# Substitutions in a minibinder against a bacterial thioesterase

The target was a bacterial thioesterase: MPRVFTQTFTVPPDAIDELRHVNNLKYLAWMQDVAIAHSTARGWPLERYLRSGAGFVVRSHAIEYRRPAFLGEEIALHTWVAGFGQRSSPRKYLFRRTRDNQILATAETGWVFVDFRSGQPRDIPDDLRAAFEVVPPEEEEALLAA

The starting design was an 80-residue minibinder: SKEDLKEIKDLEEYIAVFKEILKQLGKSKEFVEIKIKGKDKNGKDATEIIFEPAAVVFGEFFQRQKNKYEARRDELKRRQ

In silico complex, binder last:
């Protein structure tokens, strides 16, 4: 699915808390890392944002845990841009265990595009919008069923 | 090398932008909403909403990026 970016990784020991589960902070870190990887693959690496003087900052995260993830399990992390507002963009994530294809978690980040110097919201440039193929909410059911 | 010197110059420019971003975050009074949904210890549906200062949520990320770029710059400088 060219609109959906995927990275596969194995749950490392440093992701496990003393309760032997992957902790919430690690999920958020994976979400940020895969978003950068997706943007890089679309021709917008971090350096391009830095040179332009503007970039995305997180306004919100939402995560729904459905099943725990354990040490050594292989996860396919899928992410896609769910839309573009004038200065904002929702991004969604699907964490799926590769062994049995079970959904471990779903998530969303609300991104806001800001000028790095002023900290104020800024319009998302047209060439940035054009770099991503949006998966709108009505098409997401097929992604979840796969 | 000539390519190393150009990369060092580019890295210095990126580091300066990271410093500016971190400066603006230090002035910010914005919060990031983090909503967590799952099961509690009794197996019942639970939702938690946490508000974290934007400086905390972003400060760690941009500080890590700045440190990474500084390390690369310093590595290249050692080869000079």
């Amino acid at each position: 699915m060219p609109r959906v970016f995927t990275q596969t990784f194995t749950v490392p020991p440093d992701a496990i808390d003393e309760l032997r589960h992957v902790n919430n902070l690690k999920y958020l870190a994976w979400m940020q890392d895969v978003a950068i990887a997706h943007s890089t693959a679309r021709g917008w690496p971090l350096e391009r944002y830095l040179r332009s003087g503007a970039g995305f900052v997180v306004r919100s995260h939402a995560i729904e845990y459905r099943r725990p993830a354990f040490l050594g399990e292989e996860i396919a992390l899928h992410t896609w841009v769910a839309g573009f507002g004038q200065r904002s963009s929702p991004r969604k994530y699907l964490f799926r265990r590769t062994r049995d294809n079970q959904i471990l978690a779903t998530a969303e980040t609300g991104w806001v595009f800001v000028d790095f110097r002023s900290g104020q919201p800024r319009d998302i440039p047209d060439d940035l919008r054009a770099a991503f193929e949006v998966v709108p909410p009505e098409e997401e059911e097929a992604l979840l069923a796969a | 090398s000539k390519e190393d010197l150009k990369e060092i110059k580019d890295l210095e420019e990126y580091i300066a932008v990271f410093k500016e971003i971190l400066k603006q975050l230090g002035k910010s009074k914005e919060f990031v909403e983090i909503k967590i949904k799952g099961k509690d210890k009794n197996g019942k549906d639970a939702t938690e909403i946490i508000f974290e200062p934007a400086a905390v949520v972003f400060g760690e990320f941009f500080q890590r990026q700045k440190n990474k770029y500084e390390a690369r710059r310093d590595e290249l400088k050692r080869r000079q």

Every structure and binding outcome here was computed, and experiments might tell a different story.

## The paired strands

The first variant carried two substitutions in the binder's strand, E to L at position 33 and G to V at position 38. E33 had made backbone hydrogen bonds with target R59 and H61, while G38 had only grazed target Y65. The predicted verdict was greatly reduced binding relative to the starting design, which remained our baseline. L33 kept the backbone bonds and V38 rested on Y65, but binder V17 lost target F116. Neither substitution could be blamed individually.

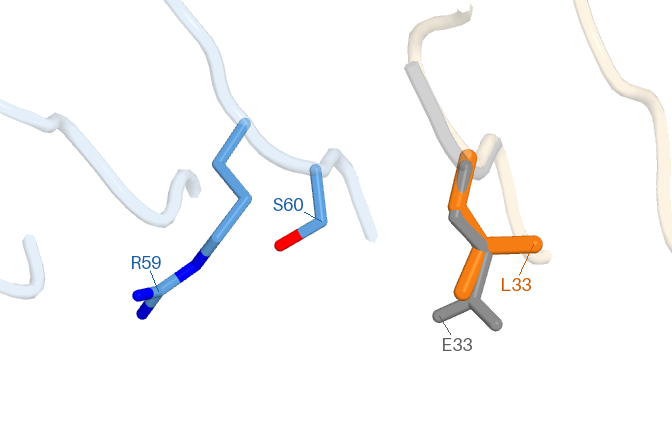
E to L at position 33 beside target R59 and S60, with the old side chain in gray, the new one in orange and target residues in blue. These views use one predicted model apiece and draw its polar contacts as dashes; the discussion ignores those that don't recur across predictions.

Next came F to L at position 31 with V to M at position 32. F31 had brushed target R59, and V32 had nestled against target V58, R59 and S60. The computed result was a loss of binding relative to the baseline. L31 held no stable contact and M32 reached only V58. Binder I36 picked up target N24, but binder E33 lost its backbone bond to R59, suggesting that the longer methionine disturbed the strand pairing.

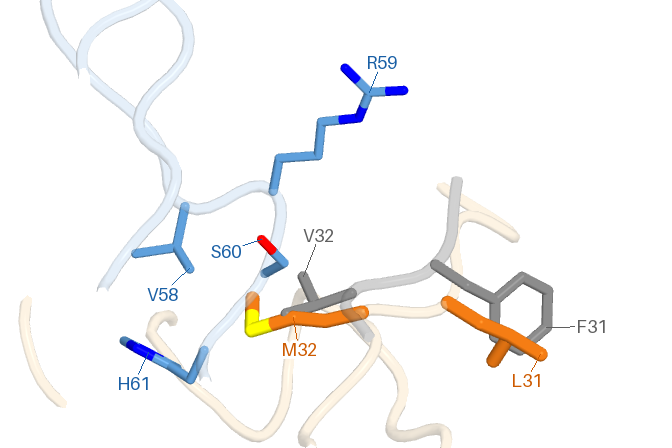
V to M at position 32 and F to L at position 31, with target V58, R59, S60 and H61.

Then V to W at position 32 alone replaced that same valine beside target V58, R59 and S60. This variant's affinity was estimated to be far lower than the baseline's. The binder could not be placed reliably on the target. Plausibly, the bulky indole did not fit a space suited to valine, a compact residue that favors strands.

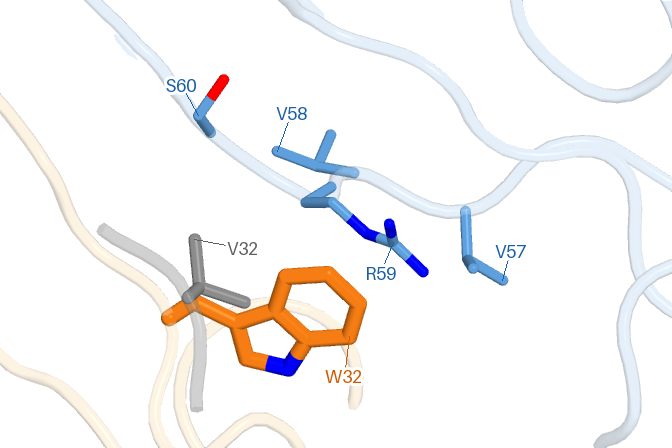
V to W at position 32, with target V57, V58, R59 and S60.

## The helical contacts

In the binder's first helix, I to T at position 21 changed a residue that had leaned on target F116. The predicted outcome for binding was a decline. T21 found no lasting partner, binder V17 lost target L50 and F116, and binder E20 lost target R117. The smaller, more polar threonine probably offered too little hydrophobic surface to hold the helix against this target loop.

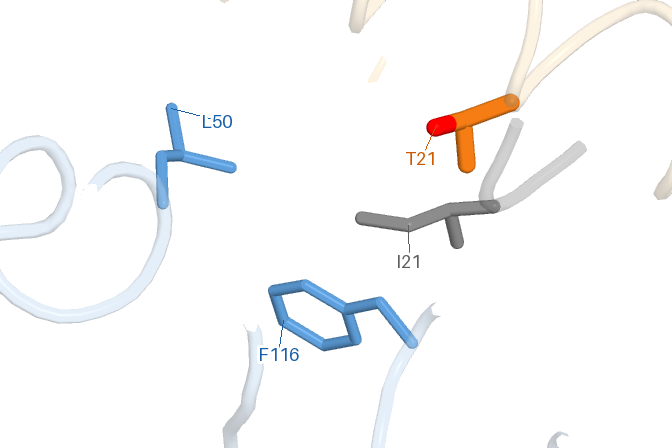
I to T at position 21, with target L50 and F116.

A turn away, F to L at position 18 replaced a ring that had lain against target L46 and L50. The modelled verdict was improved binding, and this variant became the baseline. L18 touched only L50, binder Y69 now reached L50 too, and binder E20 lost its packing against target R117. Leucine may have let neighboring side chains settle around L50, though the contacts gave no clear explanation.

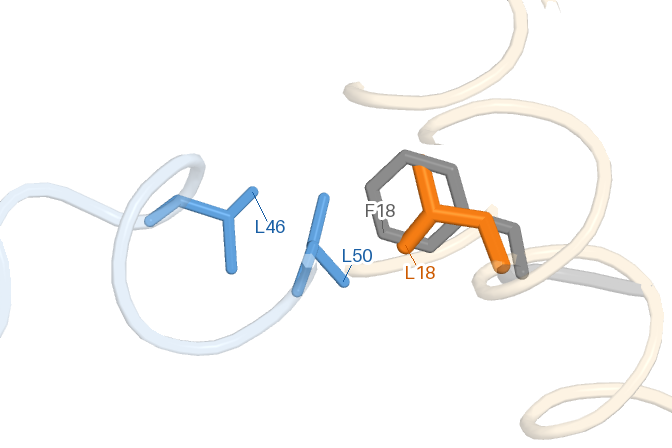
F to L at position 18, with target L46 and L50.

In the second helix, F to L at position 58 came with Y to N at position 69. F58 had contacted target Q32, V57, V58 and W111, while Y69 had hydrogen-bonded to target E47 and lain against E47 and L50. The computed result was a large loss of binding relative to the baseline. No trustworthy bound arrangement emerged. Disturbing both patches at once may have been too much, but their contributions could not be separated.

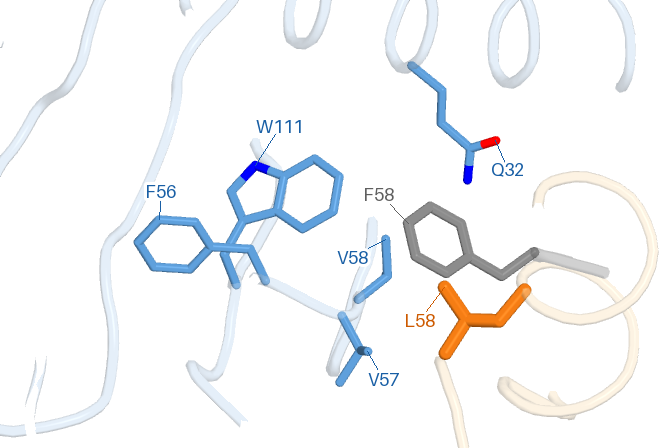
F to L at position 58, with target Q32, F56, V57, V58 and W111.

## The target's helix, loop and strand

Another variant combined E to F at position 20 with V to W at position 32. E20 had only skimmed target F116 and R117, whereas V32 had sat against target V58, R59 and S60. Affinity was estimated to be far below the baseline's. F20 settled onto F116 and R117, but W32 kept only V58, and hydrogen bonds vanished from binder Q24 to R117 and from binder E33 to R59. Given its earlier showing alone, tryptophan was the likely cause.

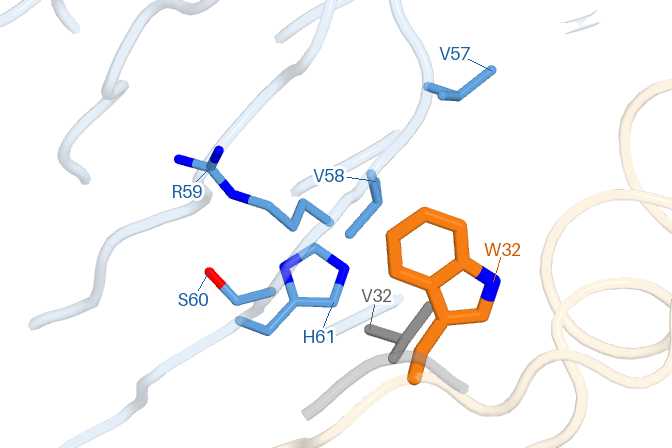
V to W at position 32, with target V57, V58, R59, S60 and H61.

Y to R at position 69 replaced the tyrosine that had hydrogen-bonded to target E47 and rested on E47 and L50. The predicted outcome for binding was essentially no change, and the baseline kept tyrosine. R69 formed a salt bridge with E47, which may have compensated for the ring's lost contacts.

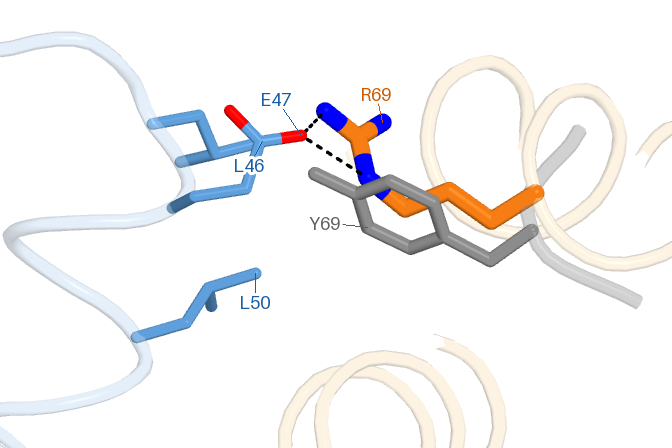
Y to R at position 69, with target L46, E47 and L50.

Y to I at position 14 exchanged a tyrosine that had spanned target E47, L50 and R51 and hydrogen-bonded to R51. The computed verdict was reduced binding. I14 retained only E47, and binder Y69 slipped off L50. Isoleucine has neither tyrosine's reach nor its hydroxyl, which probably accounted for the decline.

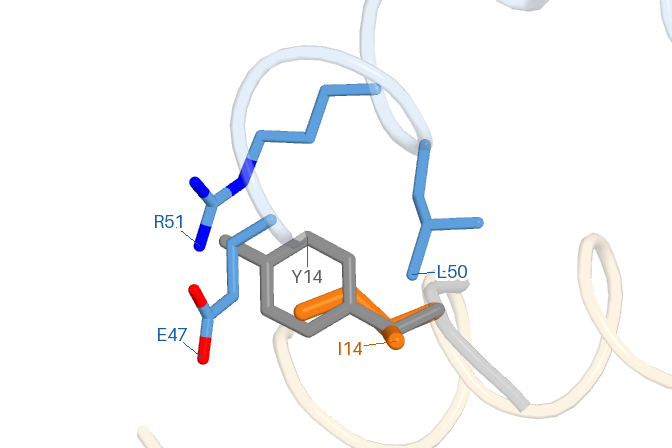
Y to I at position 14, with target E47, L50 and R51.

Next door, E to Q at position 13 neutralized a residue in only glancing contact with target R51. Modelled binding came out at parity with the baseline, so E13 stayed. Q13 remained just as peripheral, suggesting that this charge contributed little.

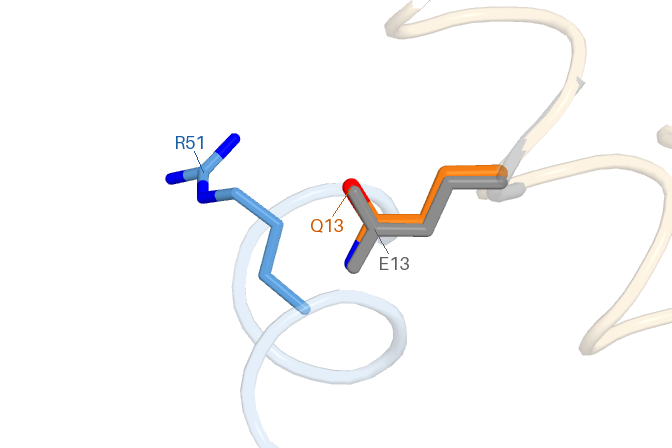
E to Q at position 13, with target R51.

Back on the strand, V to D at position 32 put a carboxylate where valine had met target V58, R59 and S60. The variant's affinity was estimated to be much lower than the baseline's. D32 had no persistent contact, binder E33 lost its backbone bond to R59, and binder Y69 lost target L50. Small size was apparently not enough, since aspartate is costly to shield from water and poorly suited to strands.

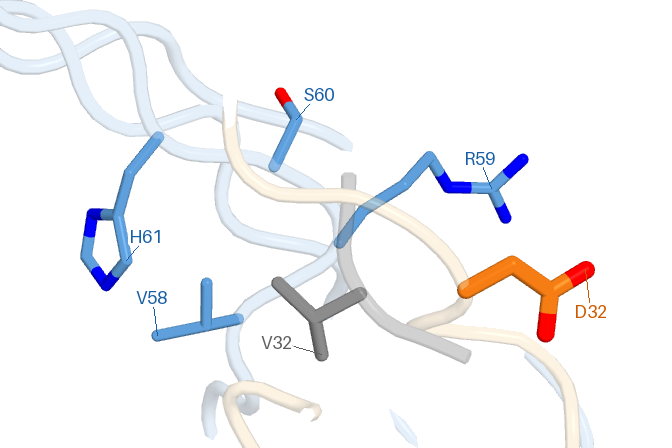
V to D at position 32, with target V58, R59, S60 and H61.

Y to L at position 69 again replaced the ring that had covered target E47 and L50 and hydrogen-bonded to E47. The predicted outcome was a decline in binding. L69 scarcely reached either residue, and the backbone bond between binder E33 and target R59 disappeared. Taken with the arginine variant, this suggested a preference for a long side chain able to make a polar interaction with E47.

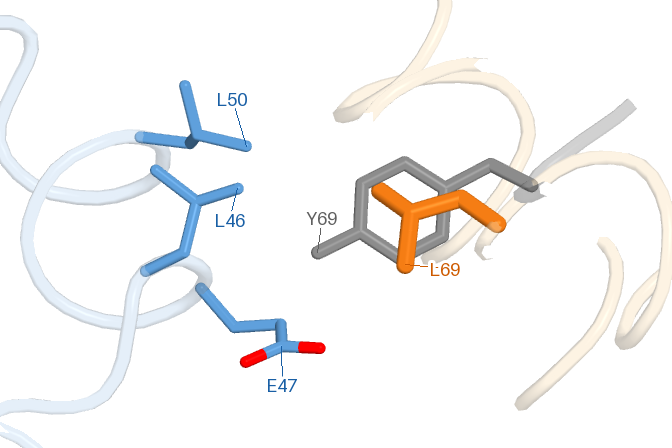
Y to L at position 69, with target L46, E47 and L50.

## Side chains along the binder's strand

F to Q at position 31 arrived together with E to R at position 33. F31 had lightly touched target R59, and E33 had paired through its backbone with target R59 and H61. The modelled verdict was improved binding, and both substitutions joined L18 in the baseline. The new residues made the same contacts, while binder Q24 lost its hydrogen bond to target R117. The contacts therefore did not explain the gain, and neither substitution could take sole credit.

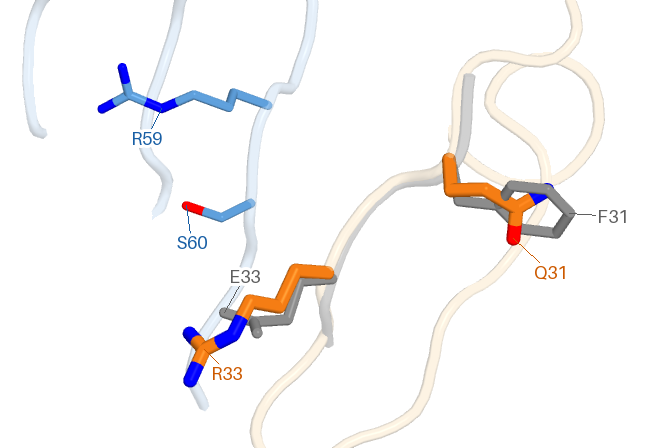
E to R at position 33 and F to Q at position 31, with target R59 and S60.

Further along the binder, I to Q at position 36 changed a residue that had rested against target Y65. The computed result for binding was parity with the baseline, which retained isoleucine. Q36 kept that packing and hydrogen-bonded to target N24 and Y65, while binder V17 gained target F116. The new bonds perhaps only repaid the cost of taking an amide out of water.

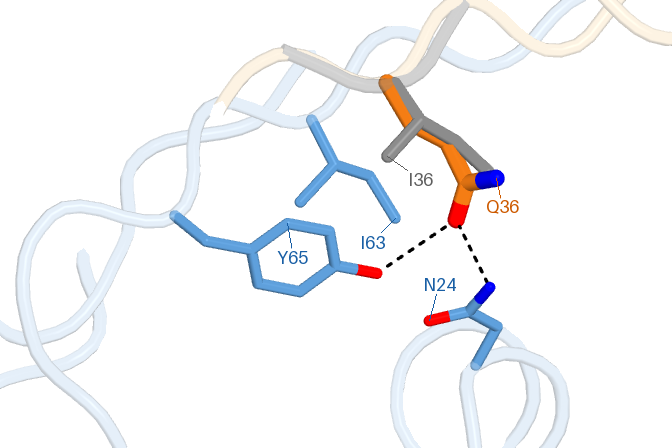
I to Q at position 36, with target N24, I63 and Y65.

## The faces of the binder's helices

Y to W at position 14 enlarged the ring that had lain across target E47, L50 and R51, with a hydrogen bond to R51. Affinity was estimated to be far lower than the baseline's. The bound geometry was too uncertain to assign contacts. Together with the isoleucine result, this suggested that tyrosine's particular shape and hydroxyl mattered more than hydrophobic bulk.

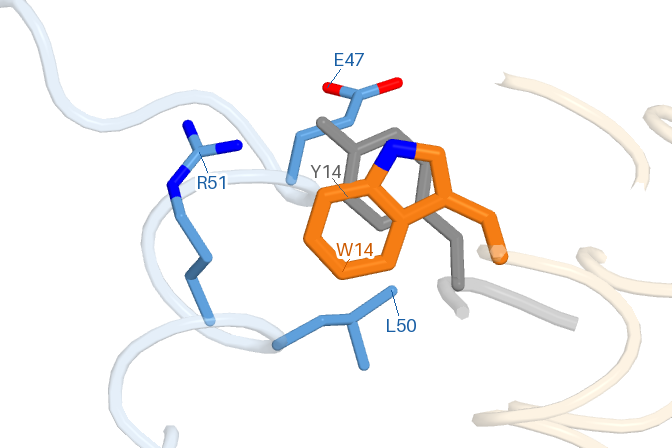
Y to W at position 14, with target E47, L50 and R51.

Then F to N at position 58 replaced a ring that, in this baseline, had touched target V57 and V58. The predicted outcome for binding was an improvement, and N58 entered the baseline. Asparagine preserved both contacts and hydrogen-bonded to the backbone of target V58. Binder F61 gained target Q32 and binder F62 gained target V57, although the binder's own V57 lost a backbone hydrogen bond to target Q32. The small amide probably satisfied an exposed backbone group while letting nearby rings approach.

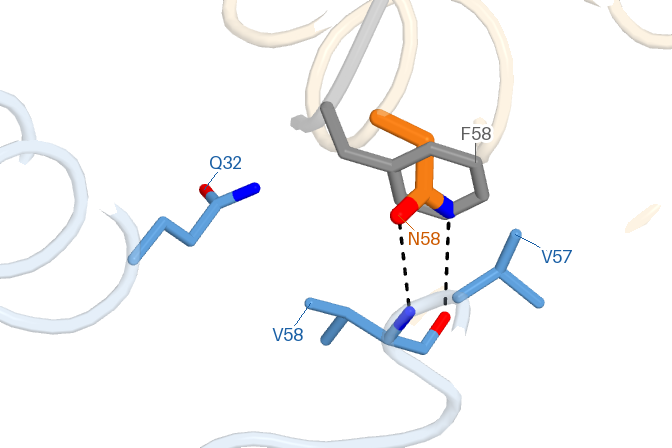
F to N at position 58, with target Q32, V57 and V58.

L to F at position 18 restored the starting residue where leucine had contacted target L50. The computed verdict was roughly unchanged binding, so leucine stayed. F18 reached target L46 and L50, and binder V17 gained target F116, but binder Y69 lost L46 and L50. The two rings may have competed for one surface, and leucine's earlier advantage seemed to depend on the surrounding sequence.

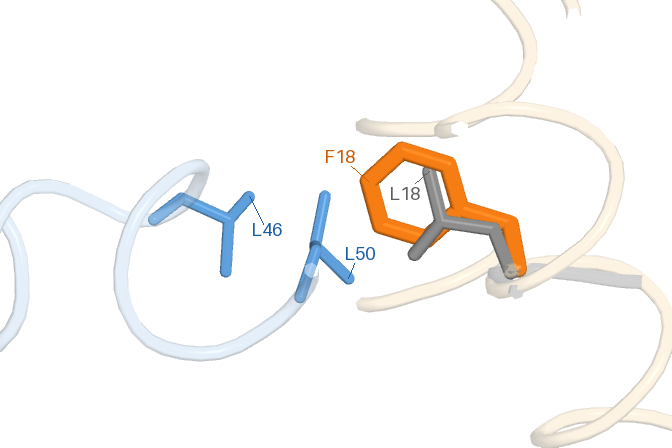
L to F at position 18, with target L46 and L50.

## The whole interface

The best design overall had this sequence: SKEDLKEIKDLEEYIAVLKEILKQLGKSKEQVRIKIKGKDKNGKDATEIIFEPAAVVNGEFFQRQKNKYEARRDELKRRQ

It carried F to L at position 18, F to Q at position 31, E to R at position 33 and F to N at position 58. Its predicted binding was far better than the starting design's, and its interface was modelled with confidence.

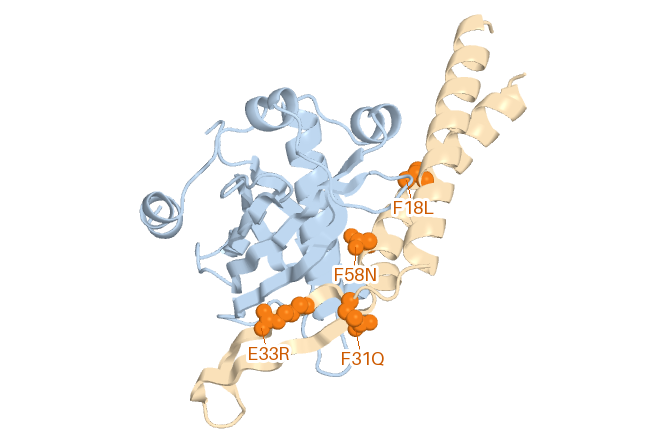
The whole final complex, with the target in pale blue, the binder in pale orange and side chains that differ from the start as orange spheres.

So what did this target want from a binder? The predictions favored a strand whose backbone at positions 33, 35 and 37 paired with target R59, H61, I63 and Y65. At binder position 32 they favored compact, hydrophobic valine, and every variant with a larger or charged residue there fared worse. Binder Q31 and R33 were favored as a pair, while position 36 accepted isoleucine or glutamine.

On the binder's first helix, the predictions favored tyrosine at 14 against target E47, L50 and R51, leucine at 18 against target L50, and isoleucine at 21 against target F116. Phenylalanine at 18 did about as well in the final background. On the second helix, they favored asparagine at 58 for the backbone of target V58, and tyrosine or arginine at 69 for target E47.

The predictions argued against isoleucine or tryptophan at binder position 14, threonine at 21 and leucine at 69, and against the pairs L33 with V38 and L58 with N69. Across this interface, they tended to favor a side chain's fit to its partner over added bulk.